Scientist: The target is the DUF4183 domain-containing protein from the Terrabacteria group: MPLKIMKLAITATAETVTAPTVSRFFYEVGATVIGEAVLTIDAADFVNDTGGAVTSLPELTANNSYIEVYVNGVLQMEGLLTYTPGATGTGQLVIDVPNGSTIEANSPVVLVVANFAPTTSVDITT
The binder is an antibody Fv, with each chain (H: and L:) numbered sequentially from its first residue: VH: EVQLQQSGAELVRPGASVKLSCTASGFTSTNFYIHWVKQRPEQGLEWIGRINPARGKIRYAPKFQDKATITADTSSNTAYLQLSSLTSEDTAVYYCTREVYRGKGYKYYWGQGTTLTVSS VL: DIQMTQTTSSLSASLGDRVTISCRASQDISNYLNWYQQKPDGTVKLLIYYTDKLESGVPSRFSGSGSGTDYSLTISNLEQEDIATYFCQQPYQIPPTFGGGTKVEIK

Modelled complex:
Amino acid sequence: MPLKIMKLAITATAETVTAPTVSRFFYEVGATVIGEAVLTIDAADFVNDTGGAVTSLPELTANNSYIEVYVNGVLQMEGLLTYTPGATGTGQLVIDVPNGSTIEANSPVVLVVANFAPTTSVDITT
Amino acid sequence: EVQLQQSGAELVRPGASVKLSCTASGFTSTNFYIHWVKQRPEQGLEWIGRINPARGKIRYAPKFQDKATITADTSSNTAYLQLSSLTSEDTAVYYCTREVYRGKGYKYYWGQGTTLTVSS
Amino acid sequence: DIQMTQTTSSLSASLGDRVTISCRASQDISNYLNWYQQKPDGTVKLLIYYTDKLESGVPSRFSGSGSGTDYSLTISNLEQEDIATYFCQQPYQIPPTFGGGTKVEIK
């Protein structure tokens, strides 16, 4: 009597939701910054997308986040930036201003923080 | 707030070297400048140099370039000032400061100072 | 280098007096001018930054003014605890530079 190999029939359906949380923060430089220097912007120095007060900078989701910093509309290279999440007094953005560079007074600085927390549900049918 | 704790007073002989320390607390980032300043009663305040621990950027005043070595240890948030070939001219109070830019300018927050006496 | 000059090295005043300390820069420093108080024990504290901004926790009797190359610190009502040496500083350009200090004493 020959042995038969039993087949297991499995069907999986997955649905993924990837909608990101994007926060934008705005700051106007109060006085000209001449390199070589660093510009430190505390969480409380920003205003949010509605012009309202900011009390904290968001945590970054590990491996599922990015920040972008614009000075006068120009995207800044990551190596010039230090982002620290947290409340007023702890949360801050530091921008390196290299030798030979200047950030003029009244220059807008925009910080964009994007966090992703995708969720996947799986239905298994046998 | 910003807190800088400097090492204690030093009494050393001419020709020796000394290493002064300055520890910052209350921060989560080391991307800022720490400056060293020398004060003698008749000479006022003299800038020695600065370091950004996170970036490893160091600048010296020309008159201190052969006298001073500034280093930092980011794991302990400590900056160091080493002075070599000590003479009576090096007898002074040495301050470390943290540079902060917020709003409309740079502010310096000062450590308590370290008195160095170079004496036979 | 930007030189900072405090022509008055020492002044005497009575309690309650209005005291003004002057500081001059060798070139325009665009209001980037700080004032520091050094107590006799050597403790140094920021009083005023950016010409006229009062640091948190500093009594309102301290005020700053000026522009361009000429700046001043005013103590509106001198108190015993204000006996100290006052330094101006430009933090604007490297090297940062300091005035020679003005020692305030009570008559």
Every structure and every outcome here comes from computation, and no experiment has checked any of them. The first trial takes H:Tyr101, in CDR-H3, to Ala. How does it fare?

Colleague: Predicted binding is much weaker, so the starting design stays as the template. In that design the H:Tyr101 side chain hydrogen-bonds to the backbone of target Ala31 and lies against target Val33 and Leu39. With alanine, the model finds no placement it trusts. The likely reason is the lost aromatic ring, since alanine's methyl group can neither cover those hydrophobic residues nor make the hydrogen bond.

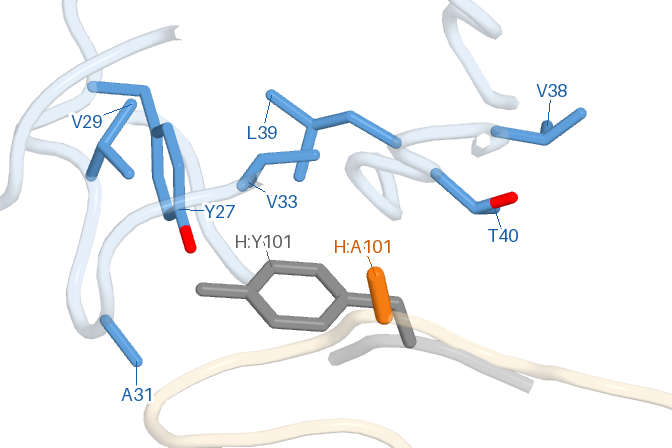
H:Tyr101 to Ala, with the old side chain in gray, the new one in orange and target residues including Ala31, Val33 and Leu39 in blue. Dashes in these pictures mark polar contacts in a single prediction; some don't hold up in repeat predictions, and the text doesn't count them.

Scientist: The second trial pairs two mutations on the same template: H:Phe32 to Leu in CDR-H1 and L:Tyr32 to Phe in CDR-L1. What happens?

Colleague: The pair is predicted to destabilize the complex severely, and neither mutation is kept. H:Phe32 only grazes target Val38. L:Tyr32 does more, resting on target Ala31 while its side chain hydrogen-bonds to the backbone of target Thr32. Phenylalanine keeps the ring but cannot make that hydrogen bond, which may account for part of the loss. Because the two mutations come together, the blame cannot be divided between them.

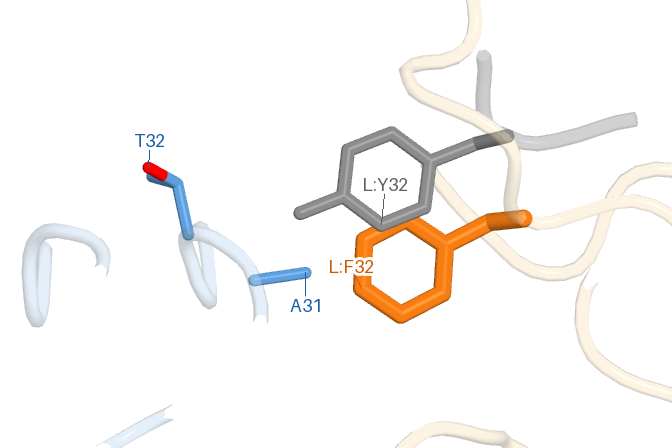
L:Tyr32 to Phe, shown with target Ala31 and Thr32.

Scientist: Next is H:Asn31 to Ala, also in CDR-H1. Does the template change?

Colleague: No. The alanine variant scores far below the template. H:Asn31 hydrogen-bonds to target Thr82 and Asp96 and also touches target Val94. Alanine's side chain has no polar group, so those hydrogen bonds are presumably what the design misses. The model offers no dependable new arrangement to inspect.

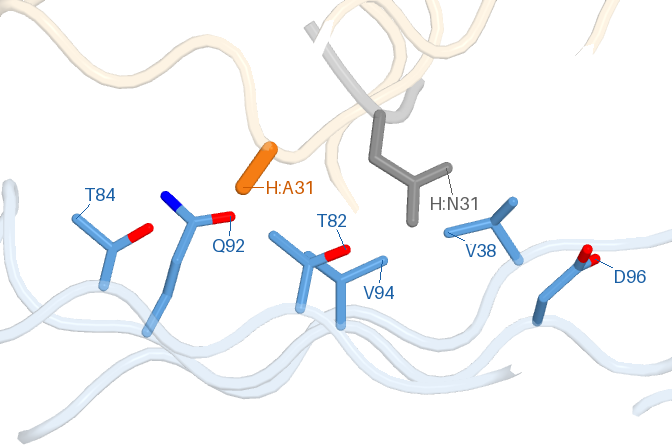
H:Asn31 to Ala, shown with target residues including Thr82, Val94 and Asp96.

Scientist: And H:Arg50 to Ser, in CDR-H2?

Colleague: This mutation is expected to hurt badly, and the template stands. H:Arg50 forms a salt bridge with target Glu36, and its side chain also hydrogen-bonds to that residue's backbone. Serine is short and uncharged, so it cannot replace the salt bridge. That probably explains much of the drop, though the variant has no reliable pose that would show what else shifts.

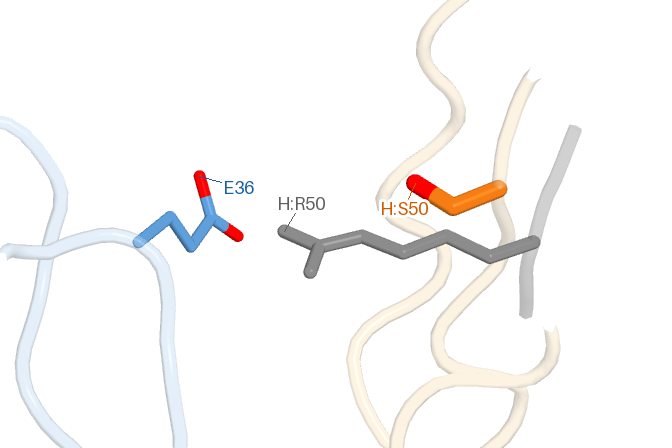
H:Arg50 to Ser, shown with target Glu36.

Scientist: The fifth trial returns to H:Asn31 and makes it Tyr. Is a larger polar side chain any different from alanine there?

Colleague: Not by this prediction: the variant binds far more weakly than the template, which is unchanged. Asparagine's contacts with target Thr82, Val94 and Asp96 are again at stake. Tyrosine can form hydrogen bonds, so polarity alone does not seem to be enough. Its much larger side chain may not fit where asparagine does.

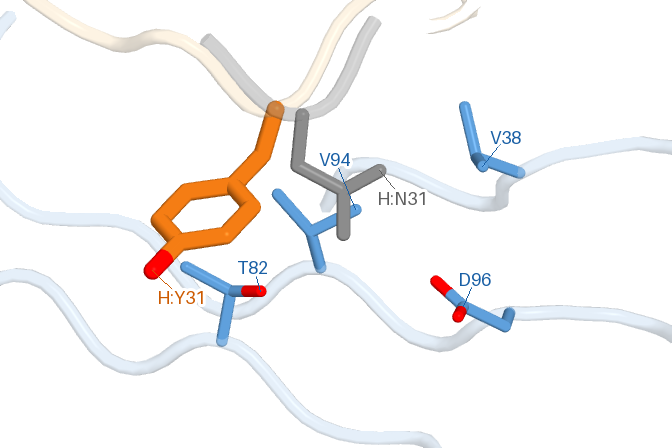
H:Asn31 to Tyr, modelled onto the template's pose, with target residues including Thr82, Val94 and Asp96.

Scientist: What about H:Arg55 to His, in CDR-H2?

Colleague: Predicted binding is much weaker, and arginine stays in the template. H:Arg55 makes a salt bridge with target Asp96, and its side chain hydrogen-bonds to the backbone of target Gly79. Histidine is shorter and mostly uncharged at neutral pH, so it is probably a poor partner for the aspartate. No trustworthy placement comes out for the variant.

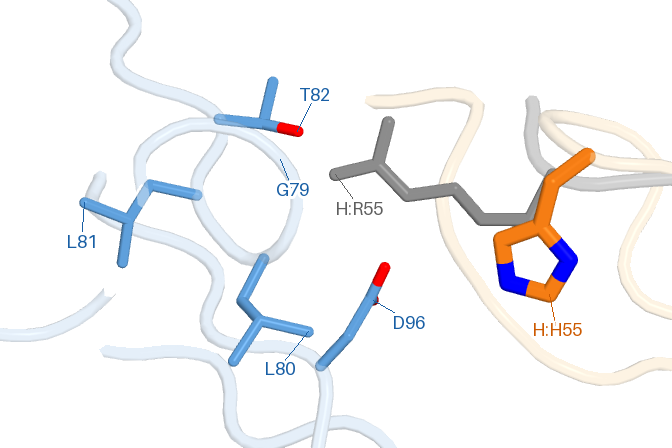
H:Arg55 to His, shown with target residues including Gly79 and Asp96.

Scientist: The same position is then tried as Met, which is long but has no charge. How does H:Arg55 to Met do?

Colleague: It also falls far below the template in the predictions, so H:Arg55 remains. Methionine recovers some of arginine's length but can form neither the salt bridge with target Asp96 nor an equivalent hydrogen bond to target Gly79. Together with histidine, this suggests that a full positive charge matters here, and that length alone does not replace it.

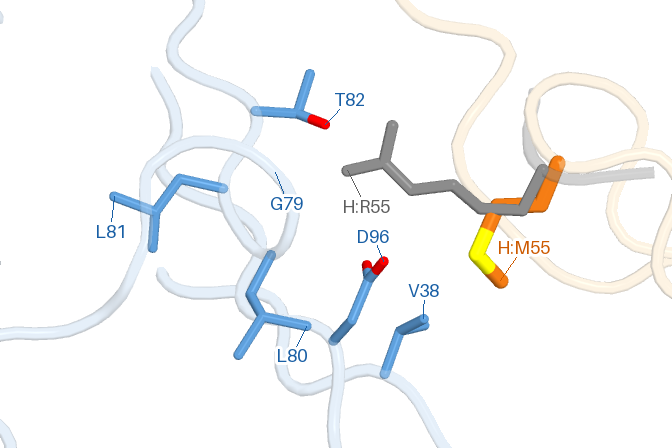
H:Arg55 to Met, modelled onto the template's pose, with target residues including Gly79 and Asp96.

Scientist: The eighth trial is H:Ser29 to Tyr, in CDR-H1. What does the larger side chain do?

Colleague: It is predicted to destabilize the complex strongly, and the template keeps serine. H:Ser29 has only light contact with target Thr82, Thr84 and Gln92, so little is lost by removing it. The bulk of tyrosine is a more plausible cause, but without a confident pose that remains a guess.

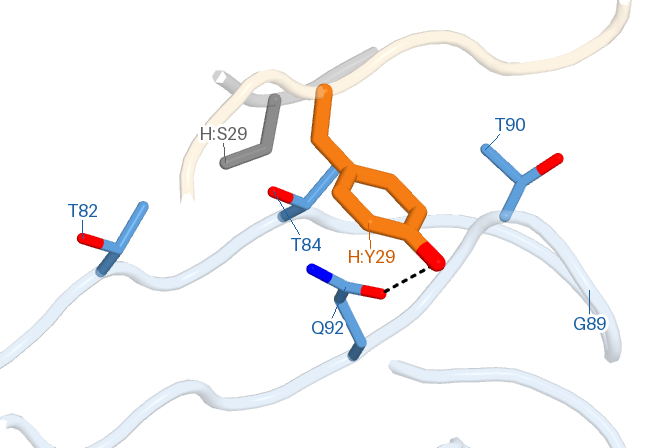
H:Ser29 to Tyr, shown with target residues including Thr82, Thr84 and Gln92.

Scientist: Now two mutations together: H:Ala54 to Leu in CDR-H2 and H:Tyr101 to Trp in CDR-H3. Where does that pair land?

Colleague: Predicted binding is stronger, a plain gain, and both mutations enter the template. H:Ala54 has no steady contact with the target, and leucine adds only a light touch on target Thr82. The change at H:101 is larger. Tryptophan covers target Ala31, Thr32, Val33 and Leu39, and its backbone hydrogen-bonds with the backbone of target Val38 and Thr40. Elsewhere, the H:Tyr106 side chain gains a hydrogen bond to the backbone of target Ile34. A larger aromatic surface over hydrophobic residues is a reasonable explanation, but the trial does not separate the two mutations.

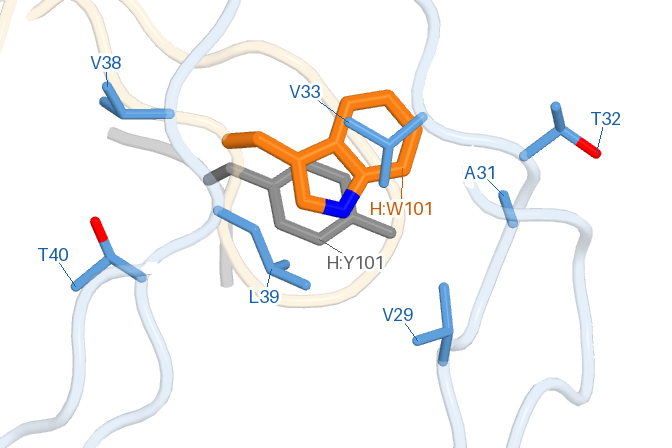
H:Tyr101 to Trp, shown with target residues including Ala31, Val33, Val38 and Leu39.

Scientist: On that new template, H:Asn52 in CDR-H2 goes to Leu. Better or worse?

Colleague: Much worse: the variant is predicted to bind far more weakly, and the template keeps H:Asn52. The contacts do not explain why. Asparagine barely reaches target Val38, and a hydrophobic leucine might seem suited to a valine. Perhaps a polar side chain is needed here for reasons the listed contacts miss.

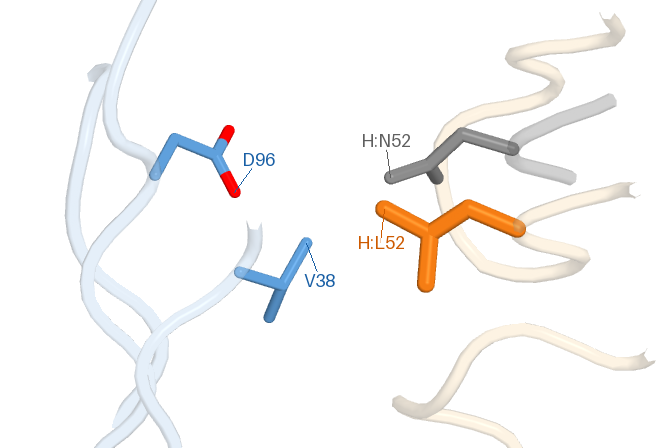
H:Asn52 to Leu, shown with target Val38 and Asp96.

Scientist: H:Asn31 comes up again, this time to Arg. Target Asp96 is close by, so does a positive charge help?

Colleague: The prediction says no. The arginine variant scores far below the template, and asparagine stays. It still hydrogen-bonds to target Thr82 and Asp96 and touches target Val94. Arginine could in principle attract the aspartate, but it is much larger. Alanine, tyrosine and arginine all fail here, which fits a site needing a side chain both compact and polar.

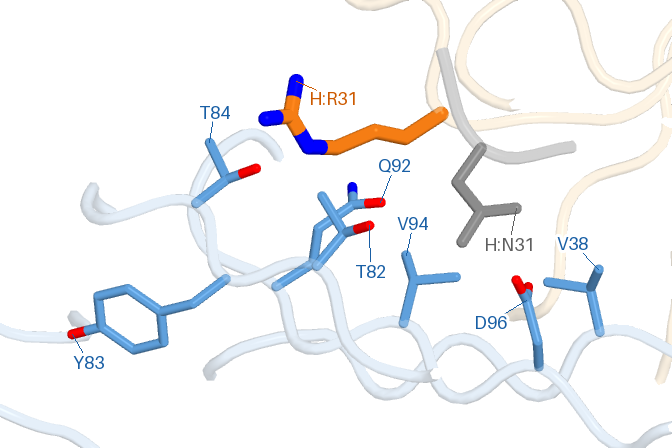
H:Asn31 to Arg, shown with target residues including Thr82, Val94 and Asp96.

Scientist: And H:Ser29 to Lys?

Colleague: This one is expected to hurt, again by a large margin, and serine is retained. H:Ser29 makes only slight contact with target Thr82, Thr84, Gln92 and Val94. Lysine is long and charged where tyrosine is bulky and aromatic, yet both fare badly. Their shared feature is size, so a small residue may be what fits, although the weak contacts are thin evidence.

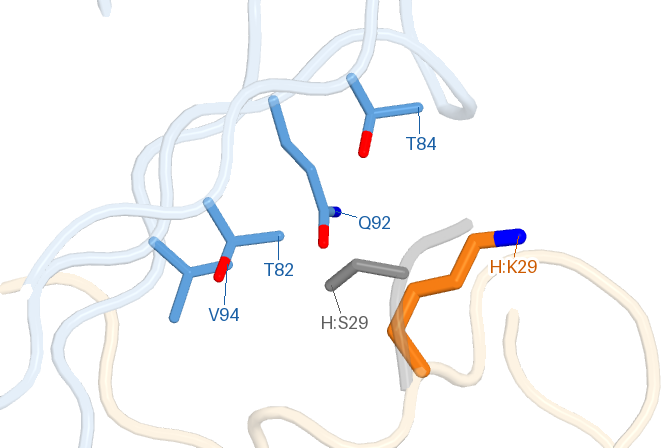
H:Ser29 to Lys, modelled onto the template's pose, with target Thr82, Thr84, Gln92 and Val94.

Scientist: H:Arg50 to Ser is repeated, now with H:Leu54 and H:Trp101 in place. Does the new background change the result?

Colleague: No, the mutation is still predicted to destabilize the complex badly, and the template is unaltered. H:Arg50 keeps its salt bridge with target Glu36 in this background, and serine still has no charge to offer. The same result on two templates makes the case for arginine steadier, though still a computed one.

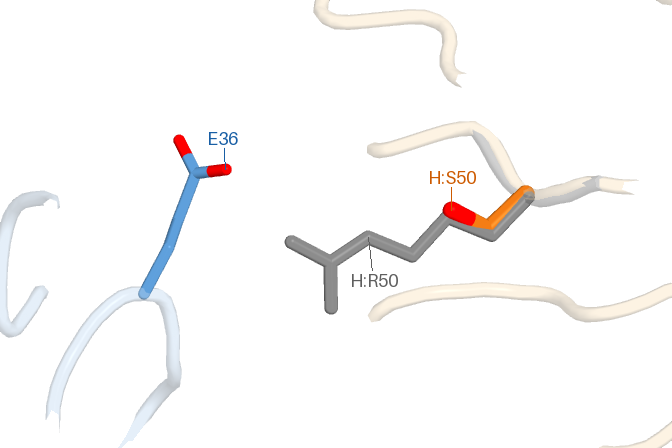
H:Arg50 to Ser on the later template, modelled onto that template's pose, with target Glu36.

Scientist: Next, H:Leu54 goes to Tyr. What does an aromatic side chain do in that spot?

Colleague: Predicted binding is far weaker, so leucine remains. H:Leu54 only brushes target Thr82, which is too little to explain such a large drop. Tyrosine is bigger and more polar, and either property could be unwelcome, but the contacts do not settle it.

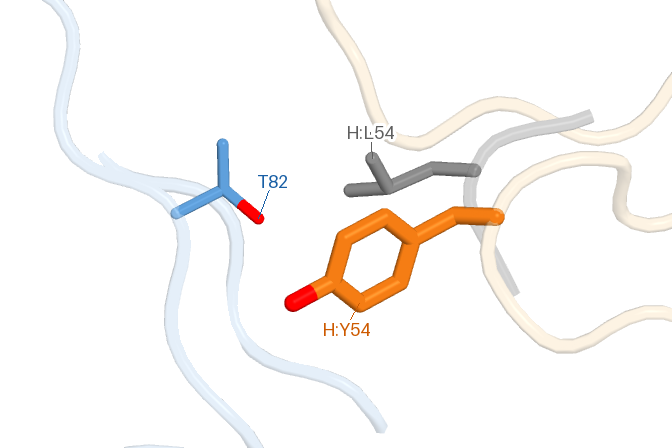
H:Leu54 to Tyr, modelled onto the template's pose, with target Thr82.

Scientist: The next trial pairs H:Tyr33 to Phe in CDR-H1 with H:Lys104 to Pro in CDR-H3. How does the pair compare?

Colleague: It scores about level with the template, so neither mutation is carried forward. H:Tyr33 hydrogen-bonds to target Glu36 and rests on target Glu36, Ala37 and Val38. Phenylalanine gives up the hydrogen bond but holds the same surface. H:Lys104 lies against target Gly30, whereas proline only skims target Ala31. One mutation may offset the other, or both may be nearly neutral; the pair cannot say which.

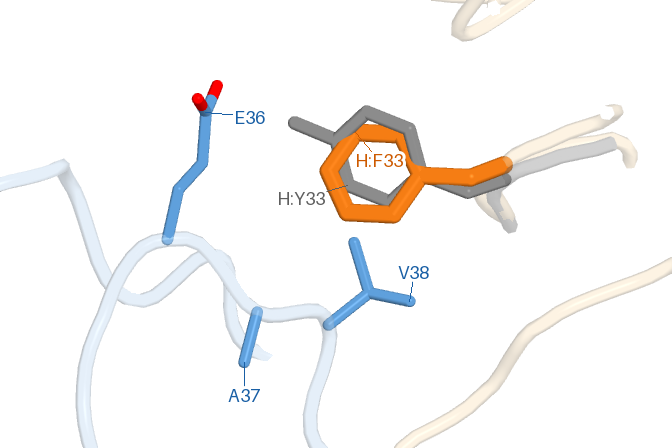
H:Tyr33 to Phe, shown with target Glu36, Ala37 and Val38.

Scientist: H:Lys104 is then changed alone, to Ser. What is the outcome?

Colleague: The serine variant is predicted to bind much more tightly, and it becomes the template. The contacts look modest beside that gain: lysine sits against target Gly30, while serine lightly touches target Gly30 and Ala31. Lysine has no acidic partner here, so a small, neutral side chain may suit the spot better. Proline is neutral too and brought no gain in its pair, so losing the charge may not be the whole story.

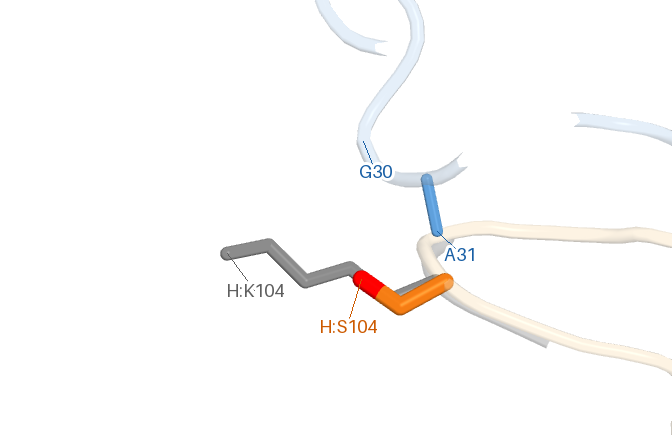
H:Lys104 to Ser, shown with target Gly30 and Ala31.

Scientist: With H:Ser104 in place, H:Tyr33 to Phe is tried by itself. What does it do?

Colleague: It is predicted to stabilize the complex, a plain improvement, and phenylalanine enters the template. In this background H:Tyr33 rests on target Ala37 and Val38 without the hydrogen bond to target Glu36. Phenylalanine covers all three residues, and H:Val100 gains contact with target Val38. A less polar ring probably suits this largely hydrophobic patch.

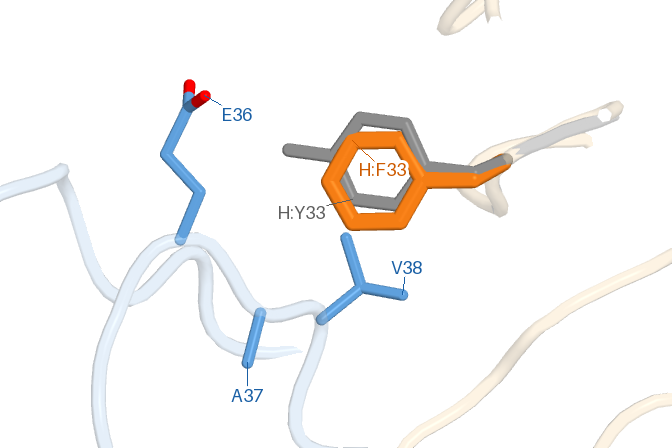
H:Tyr33 to Phe on the template with H:Ser104, shown with target Glu36, Ala37 and Val38.

Scientist: Which design is the best overall, then?

Colleague: This last one. It carries H:Tyr33 to Phe, H:Ala54 to Leu, H:Tyr101 to Trp and H:Lys104 to Ser, and its predicted binding is far stronger than the starting design's: VH: EVQLQQSGAELVRPGASVKLSCTASGFTSTNFFIHWVKQRPEQGLEWIGRINPLRGKIRYAPKFQDKATITADTSSNTAYLQLSSLTSEDTAVYYCTREVWRGSGYKYYWGQGTTLTVSS VL: DIQMTQTTSSLSASLGDRVTISCRASQDISNYLNWYQQKPDGTVKLLIYYTDKLESGVPSRFSGSGSGTDYSLTISNLEQEDIATYFCQQPYQIPPTFGGGTKVEIK

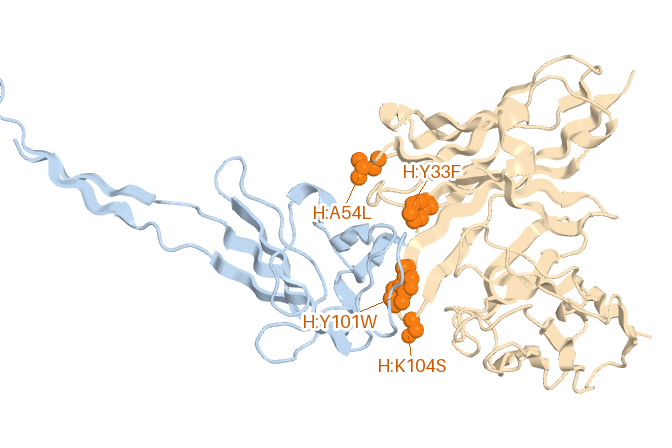
The whole final complex, with the target in pale blue, the binder in pale orange, and the changed side chains H:Phe33, H:Leu54, H:Trp101 and H:Ser104 as orange spheres.

Scientist: So what does this target want from a binder?

Colleague: The predictions favor hydrophobic, aromatic cover over the stretch from target Ala31 to Leu39. H:101 needs a large ring: alanine fails, and tryptophan appears in a winning pair, though H:Leu54 shares that credit. H:33 favors phenylalanine once H:104 is serine.

Around that patch, the predictions favor positive charge facing the target's acids. H:Arg50 pairs with target Glu36, and serine fails there twice. H:Arg55 pairs with target Asp96, and neither histidine nor methionine replaces it. H:Lys57 and H:Arg59 also reach target Glu36, and H:Arg102 reaches target Asp45, but these three are never mutated, so their importance is only inferred.

Other positions call for restraint. H:31 favors asparagine, compact and able to hydrogen-bond to target Thr82 and Asp96. H:29 favors small serine over tyrosine or lysine. H:52 favors asparagine over leucine, for reasons the contacts leave open. H:54 tolerates leucine but not tyrosine, and H:104 favors serine over lysine. On the light chain, L:Tyr32 is best kept, with the caution that its only trial also changes H:Phe32.

What to avoid, then, is removing the arginines that face acids, shrinking the ring at H:101, or putting bulk at H:29 and H:31.